How can an antibody grip a surface where charged arginines and glutamates lie among small apolar residues and exposed backbone? Any polar group it covers gives up water and needs a new partner. The surface here belongs to YohF, a protein from Gammaproteobacteria, and the binder is an antibody Fv. All structures and binding effects are computed estimates, untested by experiment.

Target sequence: MTKVAIVTASDSGIGKTTALMLAERGFDIGVTWHSDEQGARDTCREVEAQGRRAEAIHLDLSTLPQGAQAIETLIARFGRLDVLVNNAGAMTKSALPGYAI

Starting design: VH: QVQLVESGGGVVRPGRSLRLSCAASGFTFSDYIMNWVRQAPGKGLEWVAYISIDGDRKYYRDSVKGRFTISRDDSKNTLYLQMNSLRTEDTAVYYCARVPDNDRRRSESRLALDVWGLGTTVTVSS VL: DIVMTQSPLSLSVTPGEPASISCRSSQSLDGSLGDKDLDWYLQKPGHSPQLLIYLASNRASGVPDRFSGSGSGTEYTLKISRVEAEDVGVYYCMQTRNVRFTFGQGTKLEIK

Co-folded model of the target and the binder:
């Protein structure tokens, strides 16, 4: 089964670079965005250009841990999670139990 | 041929427990997301529970959370629903249902339920 | 949770005539790449449900081409171009946009 990585705040910058590097290594990618939906769509298209599956979801990191429902919804779409990359620095383990980074 | 067959339904009093089983055949069960869906007599369909491919993620409708546990045994090609503290409103036909393989080249079918079991009836009455 | 509302709840159709069933969602079902996370099921009398349409508009395997789905955002439609006797049953839409998936309440299709 294809491994899945979710990279928070991967609409641009280091998060986007991380997502694309994981896609190169054979992961399907979950992308999150807060204010730049187009940036998230661009990341998804670049992941798909590598032949990998991409999904994006809005995530307001200021609402964590209560807002972690968006991450759970994204995991449910893929059916597994192998890697979670917390690019935003605000997420706690209590909001995302069972993840290993 | 792809097939899902539920068992373990029955008539029980409120507060009791039942364990439902869903036997899978004709496909590589360990590659698939699985769900339970129920239907009360004369009523519509109601999603109950979801289990991930590796069994690590489980989601429930609010009304059963804390009472029901979905699980899978991939070595036996079997999905389970442990139903504790049963209530009269849990009376329904219970279906297991499969999500298609989420291969990266098959993005057209995400979480649809493409194969359904025959159903097993649970009646909770005093 | 996303509330799914079907209309009509009951529909009586003369064989050979078209039928249309709508499904509204309390939130957009549009996915990240324009996918529409809305599926349609048919439950024939005495049978388990069967998948008809996935991702709003794609017919499942073995489903006749007289069935079609369309829609986006919060509004979705299932159409049957020419109703046949075997189309009798209850039609459900289901959203898979957010976890804790939800069905519409169902639309019963009958033959006049």
């Amino acid at each position: 089964m294809t491994k899945v990585a979710i990279v928070t705040a991967s609409d641009s910058g280091i998060g986007k670079t991380t997502a694309l590097m994981l896609a190169e290594r054979g992961f399907d990618i979950g992308v999150t965005w807060h204010s730049d939906e187009q940036g998230a769509r661009d990341t998804c298209r670049e992941v798909e250009a590598q032949g990998r599956r991409a999904e994006a979801i809005h995530l307001d990191l200021s609402t964590l841990p209560q807002g972690a429902q968006a991450i759970e919804t994204l995991i449910a779409r893929f059916g597994r999670l192998d890697v979670l990359v917390n690019n935003a620095g605000a997420m706690t383990k209590s909001a995302l139990p069972g993840y290993a980074i | 041929q792809v097939q899902l067959v539920e068992s373990g339904g029955g008539v029980v009093r409120p507060g009791r427990s039942l364990r439902l089983s869903c036997a899978a055949s004709g496909f590589t069960f360990s590659d698939y997301i699985m769900n339970w869906v129920r239907q009360a007599p004369g009523k519509g369909l109601e999603w109950v529970a979801y289990i991930s491919i590796d069994g690590d993620r489980k989601y429930y409708r609010d009304s059963v959370k804390g009472r029901f546990t979905i699980s899978r045994d991939d070595s036996k090609n079997t999905l389970y629903l442990q139903m504790n503290s049963l209530r009269t409103e849990d009376t329904a036909v219970y279906y297991c249902a499969r999500v298609p393989d989420n291969d990266r080249r098959r993005s057209e079918s995400r979480l649809a339920l493409d194969v359904w079991g025959l159903g097993t009836t649970v009646t909770v009455s005093s | 949770d996303i509330v799914m509302t079907q209309s009509p709840l009951s529909l009586s159709v003369t064989p050979g005539e078209p039928a249309s069933i709508s499904c509204r969602s309390s939130q957009s079902l549009d996915g990240s790449l324009g996918d529409k996370d809305l599926d349609w099921y048919l439950q024939k009398p005495g049978h388990s449900p069967q998948l008809l349409i996935y991702l709003a508009s794609n017919r499942a395997s073995g489903v006749p081409d007289r069935f079609s789905g369309s829609g986006s955002g919060t509004e979705y439609t299932l159409k049957i171009s020419r109703v046949e006797a075997e189309d009798v049953g209850v039609y459900y839409c289901m959203q898979t946009r957010n976890v804790r998936f939800t069905f519409g309440q169902g639309t019963k299709l009958e033959i006049k």

H: and L: mark the binder's heavy and light chains, each numbered sequentially, and unprefixed residues belong to the target. Each mutant is built on the running best, initially the starting design.

Problem: Is the mutant with L to I at position L:33 predicted to bind at least as well as the running best?

Solution: No, it falls short. The leucine, in CDR-L1, rests against C44, whereas the mutant has no reliable pose. Isoleucine is similarly hydrophobic but branches nearer the backbone, so shape may be the difficulty.

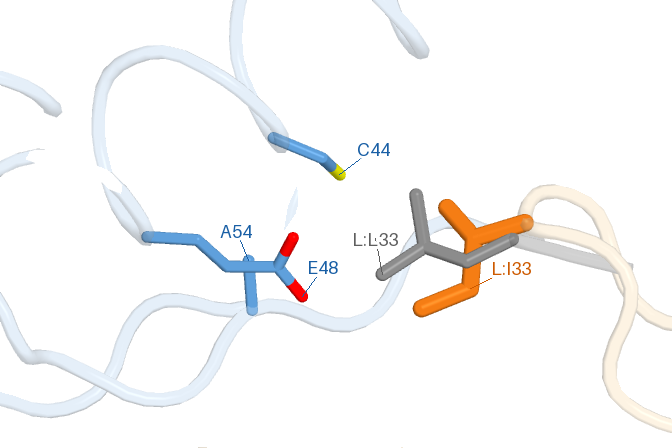
L to I at position L:33, laid onto the earlier pose near C44, E48 and A54, with the old side chain gray, the new orange and target residues blue. Throughout, dashed lines are the polar contacts of just the one model drawn; some don't hold up in repeat predictions, and the text doesn't count them.

Problem: Any predicted binding penalty from I to L at position H:53?

Solution: None, and no bonus either, so isoleucine stays. This CDR-H2 residue keeps its backbone hydrogen bond to G79. Its packing moves from M1 to G79, and H:D31 also loses M1, apparently an even trade.

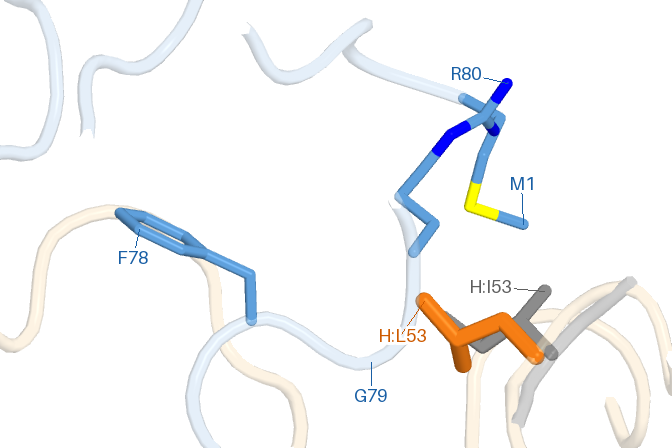
I to L at position H:53, near M1 and G79.

Problem: Should D to F at position H:31, together with S to T at position H:52, weaken binding?

Solution: Yes, predicted binding is worse. Originally H:D31 in CDR-H1 lies against M1, and H:S52 grazes G79. The mutant cannot be placed confidently, and neither mutation can be blamed alone.

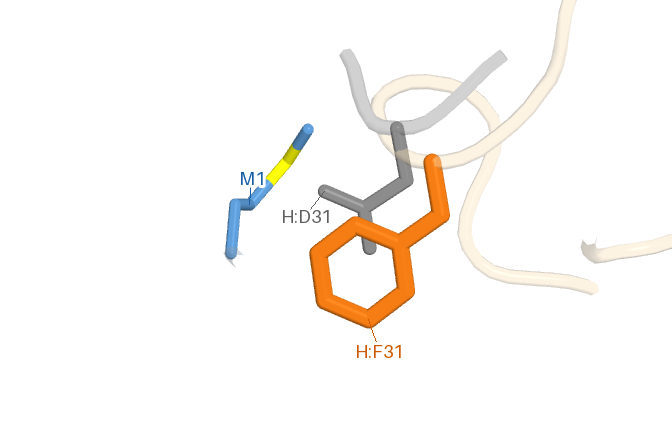
D to F at position H:31, beside M1.

Problem: Does Y to L at position H:50 make the binder less effective?

Solution: Yes, in the prediction. This CDR-H2 tyrosine covers A76 and hydrogen-bonds to its backbone. Leucine cannot supply that bond, which may explain why no convincing pose emerges.

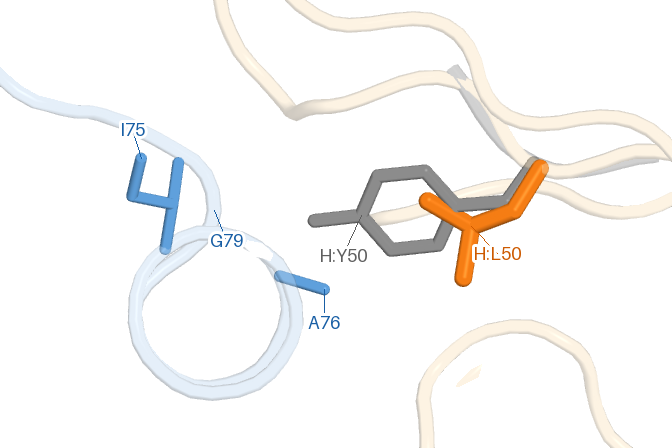
Y to L at position H:50, near I75, A76 and G79.

Problem: With the running best as the bar, does L to K at position H:111 clear it?

Solution: No, modeled binding falls short. The CDR-H3 leucine nestles against A76 and R77. The mutant's pose is uncertain, but a positive charge beside R77 is plausibly unwelcome.

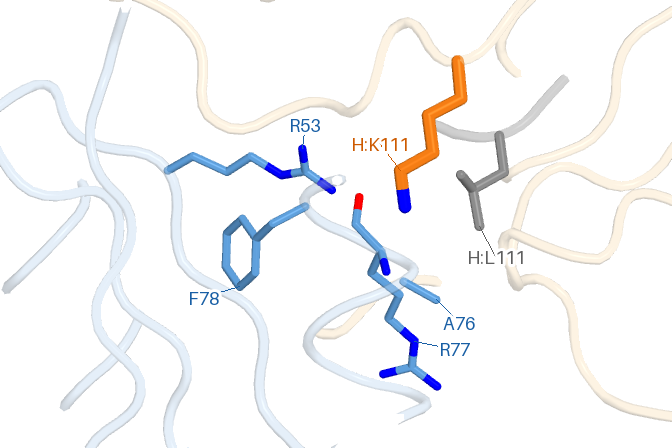
L to K at position H:111, near A76 and R77.

Problem: Is there a binding cost to L to Y at position L:33 plus T to R at position L:96?

Solution: Yes, a penalty is predicted. L:L33 contacts C44, and L:T96 in CDR-L3 brushes R77. With no dependable pose for the mutant, crowding by tyrosine and repulsion between arginines are both possible causes.

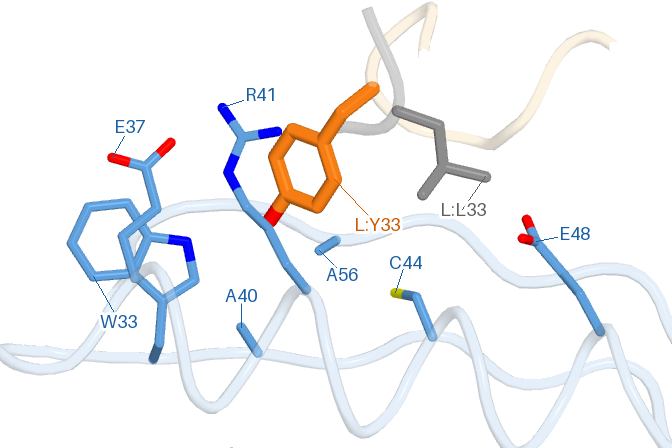
L to Y at position L:33, near R41, C44 and A56.

Problem: Should the mutant with Y to K at position H:59 bind worse than the running best?

Solution: Yes, it is expected to. The CDR-H2 tyrosine lies across E72 and A76, hydrogen-bonding to both the side chain and backbone of E72. Lysine yields no trustworthy pose, suggesting that opposite charge cannot replace the ring and hydroxyl.

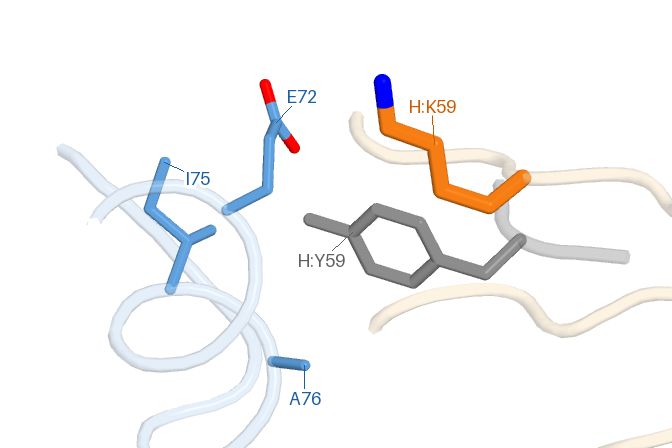
Y to K at position H:59, near E72, I75 and A76.

Problem: Do I to Y at position H:53 and N to Q at position H:102 together render the binder less effective?

Solution: No, it is predicted to be more effective, and both are carried forward. H:Y53 reaches both M1 and G79 while keeping the backbone bond, and H:Q102 in CDR-H3 only skims R53. Elsewhere, H:S107 and H:S109 gain hydrogen bonds to E48 and E55 respectively, and L:L33 meets R41, while H:D31 loses its packing with M1 and L:S32 with A56. The broader ring may help, but the credit belongs to the pair.

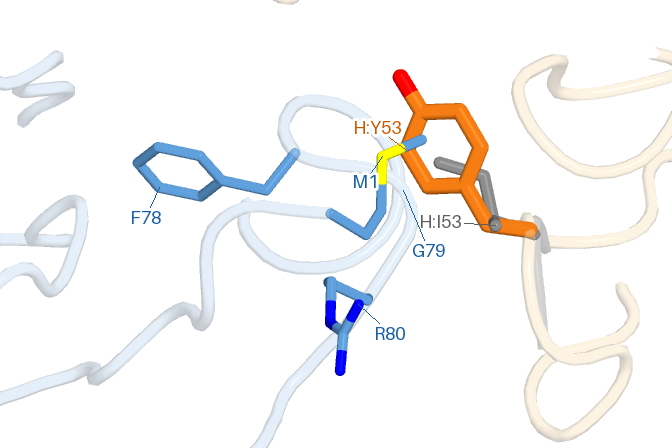
I to Y at position H:53, near M1 and G79.

Problem: Does D to Y at position L:37 at least match the running best?

Solution: Yes, it surpasses it in predicted binding and is kept. This CDR-L1 position trades a salt bridge with R77 for packing against R77 and a hydrogen bond to E55. H:S109 and L:L33 add contacts with E55 and L:S32 regains A56, though L:T96 loses a backbone bond to R77. A ring against arginine may outdo an ion pair because it sheds water more cheaply.

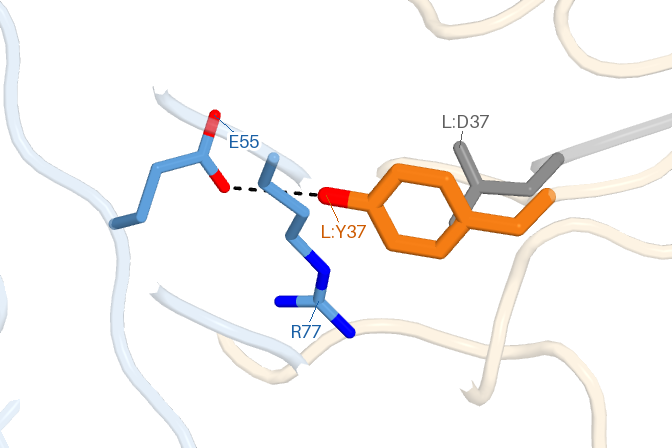
D to Y at position L:37, beside E55 and R77.

Problem: Any binding penalty from R to H at position H:105?

Solution: None is predicted, nor any gain, so arginine stays. It only grazes G51 from CDR-H3, and histidine makes no steady contact. H:R57 gains a hydrogen bond to Y99, but the mutated position appears peripheral.

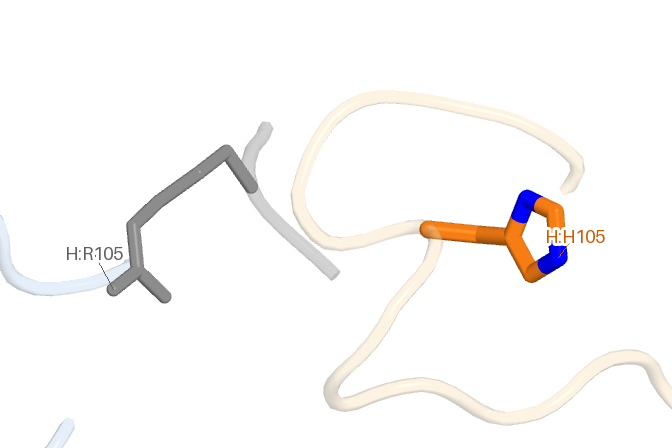
R to H at position H:105, with the old binder laid onto the new pose and no target residue close enough to draw.

Problem: Should Y to N at position L:37 give weaker binding than the running best?

Solution: Yes, predicted binding is far weaker. Tyrosine engages E55 and R77, while asparagine gives no reliable pose. It offers R77 neither tyrosine's ring nor aspartate's charge, a likely reason for the loss.

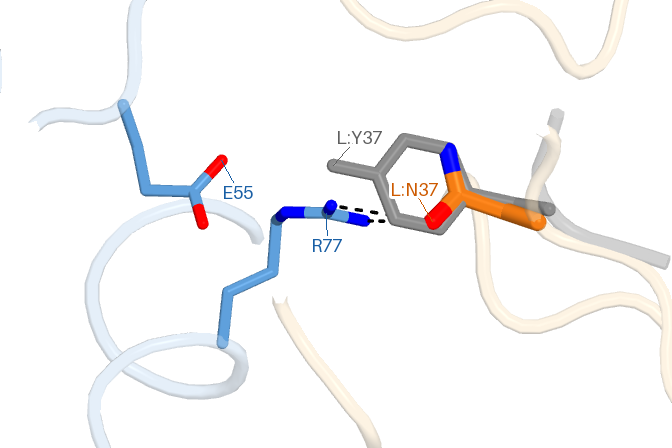
Y to N at position L:37, beside E55 and R77.

Problem: Does D to I at position H:31 leave the binder less effective?

Solution: Yes, modeled binding declines. Isoleucine presses against M1, which aspartate now scarcely reaches, but H:Y53 loses its backbone bond to G79 and L:V99 its contact with E72. The local gain seems to cost more elsewhere.

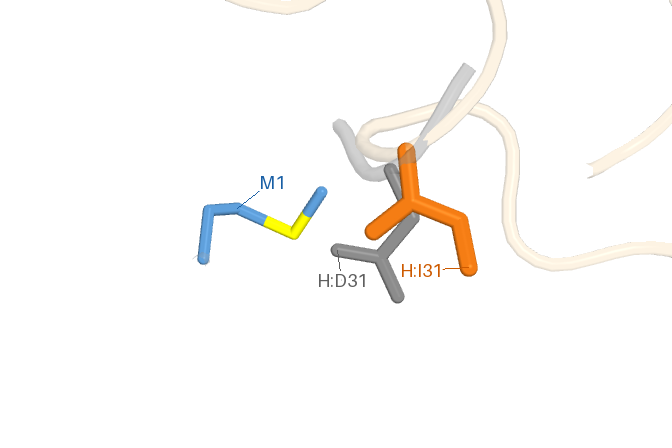
D to I at position H:31, beside M1.

Problem: Does Y to S at position H:53 meet the standard of the running best?

Solution: No, it is predicted to fall far short. Serine could in principle keep the backbone bond to G79, yet no convincing pose appears. It is probably too small to pack against M1 or G79 as tyrosine, isoleucine and leucine do.

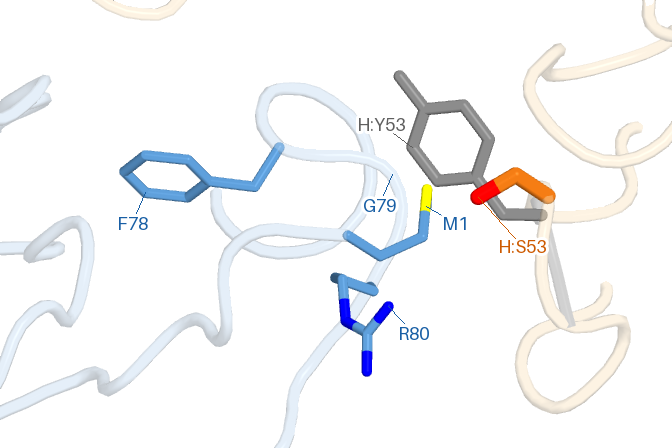
Y to S at position H:53, near M1 and G79.

Problem: Does Y to N at position H:50 carry a binding penalty?

Solution: Yes, a large predicted one. The mutant cannot be placed reliably. Asparagine can hydrogen-bond but is probably too short to reach the A76 backbone. Since leucine also loses here, tyrosine's combination of reach, ring and hydroxyl seems to matter.

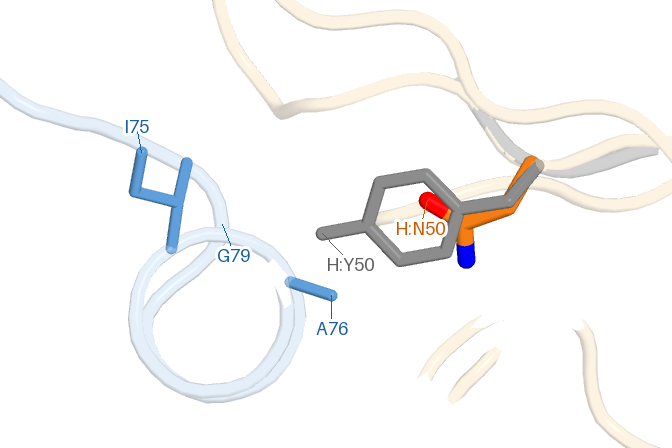
Y to N at position H:50, near I75, A76 and G79.

Problem: Should Y to K at position H:59, combined with Q to V at position H:102, bind worse?

Solution: Yes, far worse by prediction. The mutations remove the tyrosine that holds E72 and A76 and a glutamine that by now hydrogen-bonds to R53, leaving no dependable pose. Lysine alone loses on an earlier background, but valine's share is unresolved.

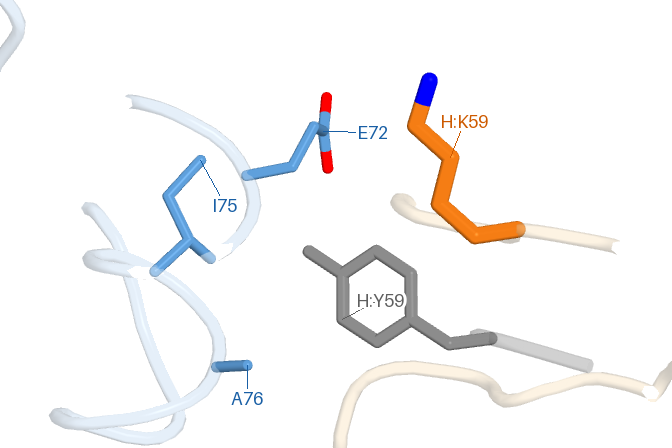
Y to K at position H:59, near E72, I75 and A76.

Problem: Does S to T at position L:32 render the binder less effective?

Solution: No, modeled binding improves, and this mutant becomes the running best. The CDR-L1 serine hydrogen-bonds to W33 and E37 and touches A56. Threonine gives up the E37 bond, keeps the rest, and adds packing against W33 and a backbone hydrogen bond to R41. Its extra methyl plausibly supplies apolar contact without sacrificing the hydroxyl.

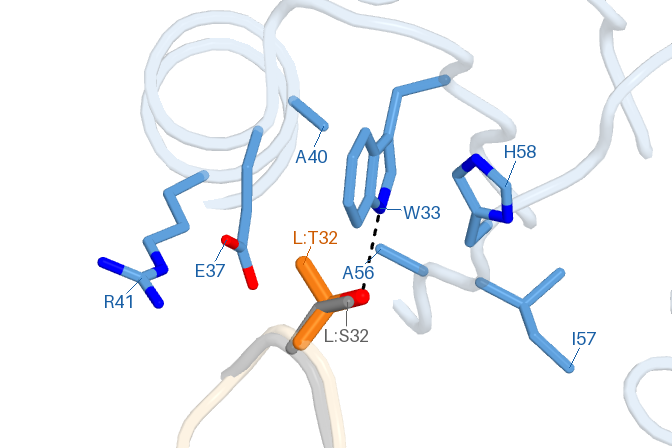
S to T at position L:32, near W33, E37, R41 and A56.

Problem: Is the mutant with T to Q at position L:32 at least as good as the running best?

Solution: No, predicted binding falls far short, so threonine stays. Glutamine keeps the packing and the R41 bond but loses the hydrogen bond to W33. Also gone are the H:R104 salt bridge with D28, the H:S107 bond to E48 and the L:L33 contact with A56. The longer side chain may nudge both loops out of position.

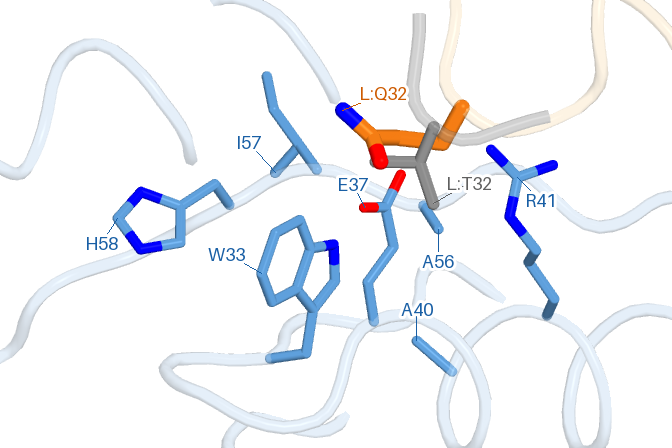
T to Q at position L:32, near W33, E37, R41 and A56.

The overall best design carries I to Y at position H:53, N to Q at position H:102, S to T at position L:32 and D to Y at position L:37. It is predicted to bind far better than the start, with moderate confidence in its interface.

Final design: VH: QVQLVESGGGVVRPGRSLRLSCAASGFTFSDYIMNWVRQAPGKGLEWVAYISYDGDRKYYRDSVKGRFTISRDDSKNTLYLQMNSLRTEDTAVYYCARVPDQDRRRSESRLALDVWGLGTTVTVSS VL: DIVMTQSPLSLSVTPGEPASISCRSSQSLDGTLGDKYLDWYLQKPGHSPQLLIYLASNRASGVPDRFSGSGSGTEYTLKISRVEAEDVGVYYCMQTRNVRFTFGQGTKLEIK

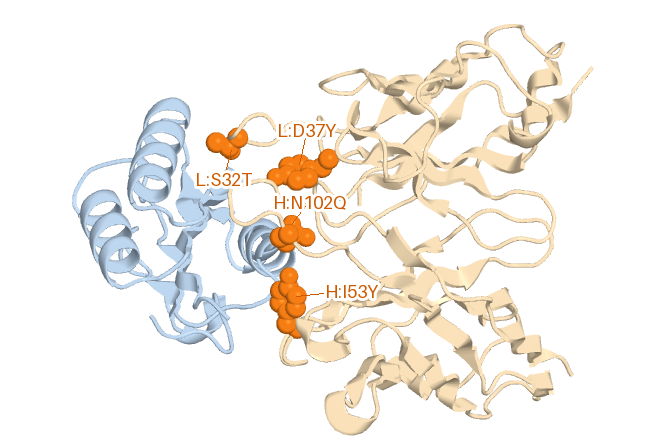
The final complex, with the target pale blue, the binder pale orange and side chains that differ from the start as orange spheres.

Against this target, the predictions favor tyrosines at H:50 and H:59, where rings and hydroxyls engage A76 and E72, and at L:37, against R77. They favor a large side chain at H:53 over M1 and G79, with tyrosine doing best when accompanied by H:Q102. Leucine suits H:111 and L:33, and L:32 prefers compact, hydroxyl-bearing threonine beside W33. They argue against shrinking the tyrosines, placing lysine at H:59 or H:111, lengthening L:32 to glutamine, or making H:31 hydrophobic at the expense of contacts elsewhere.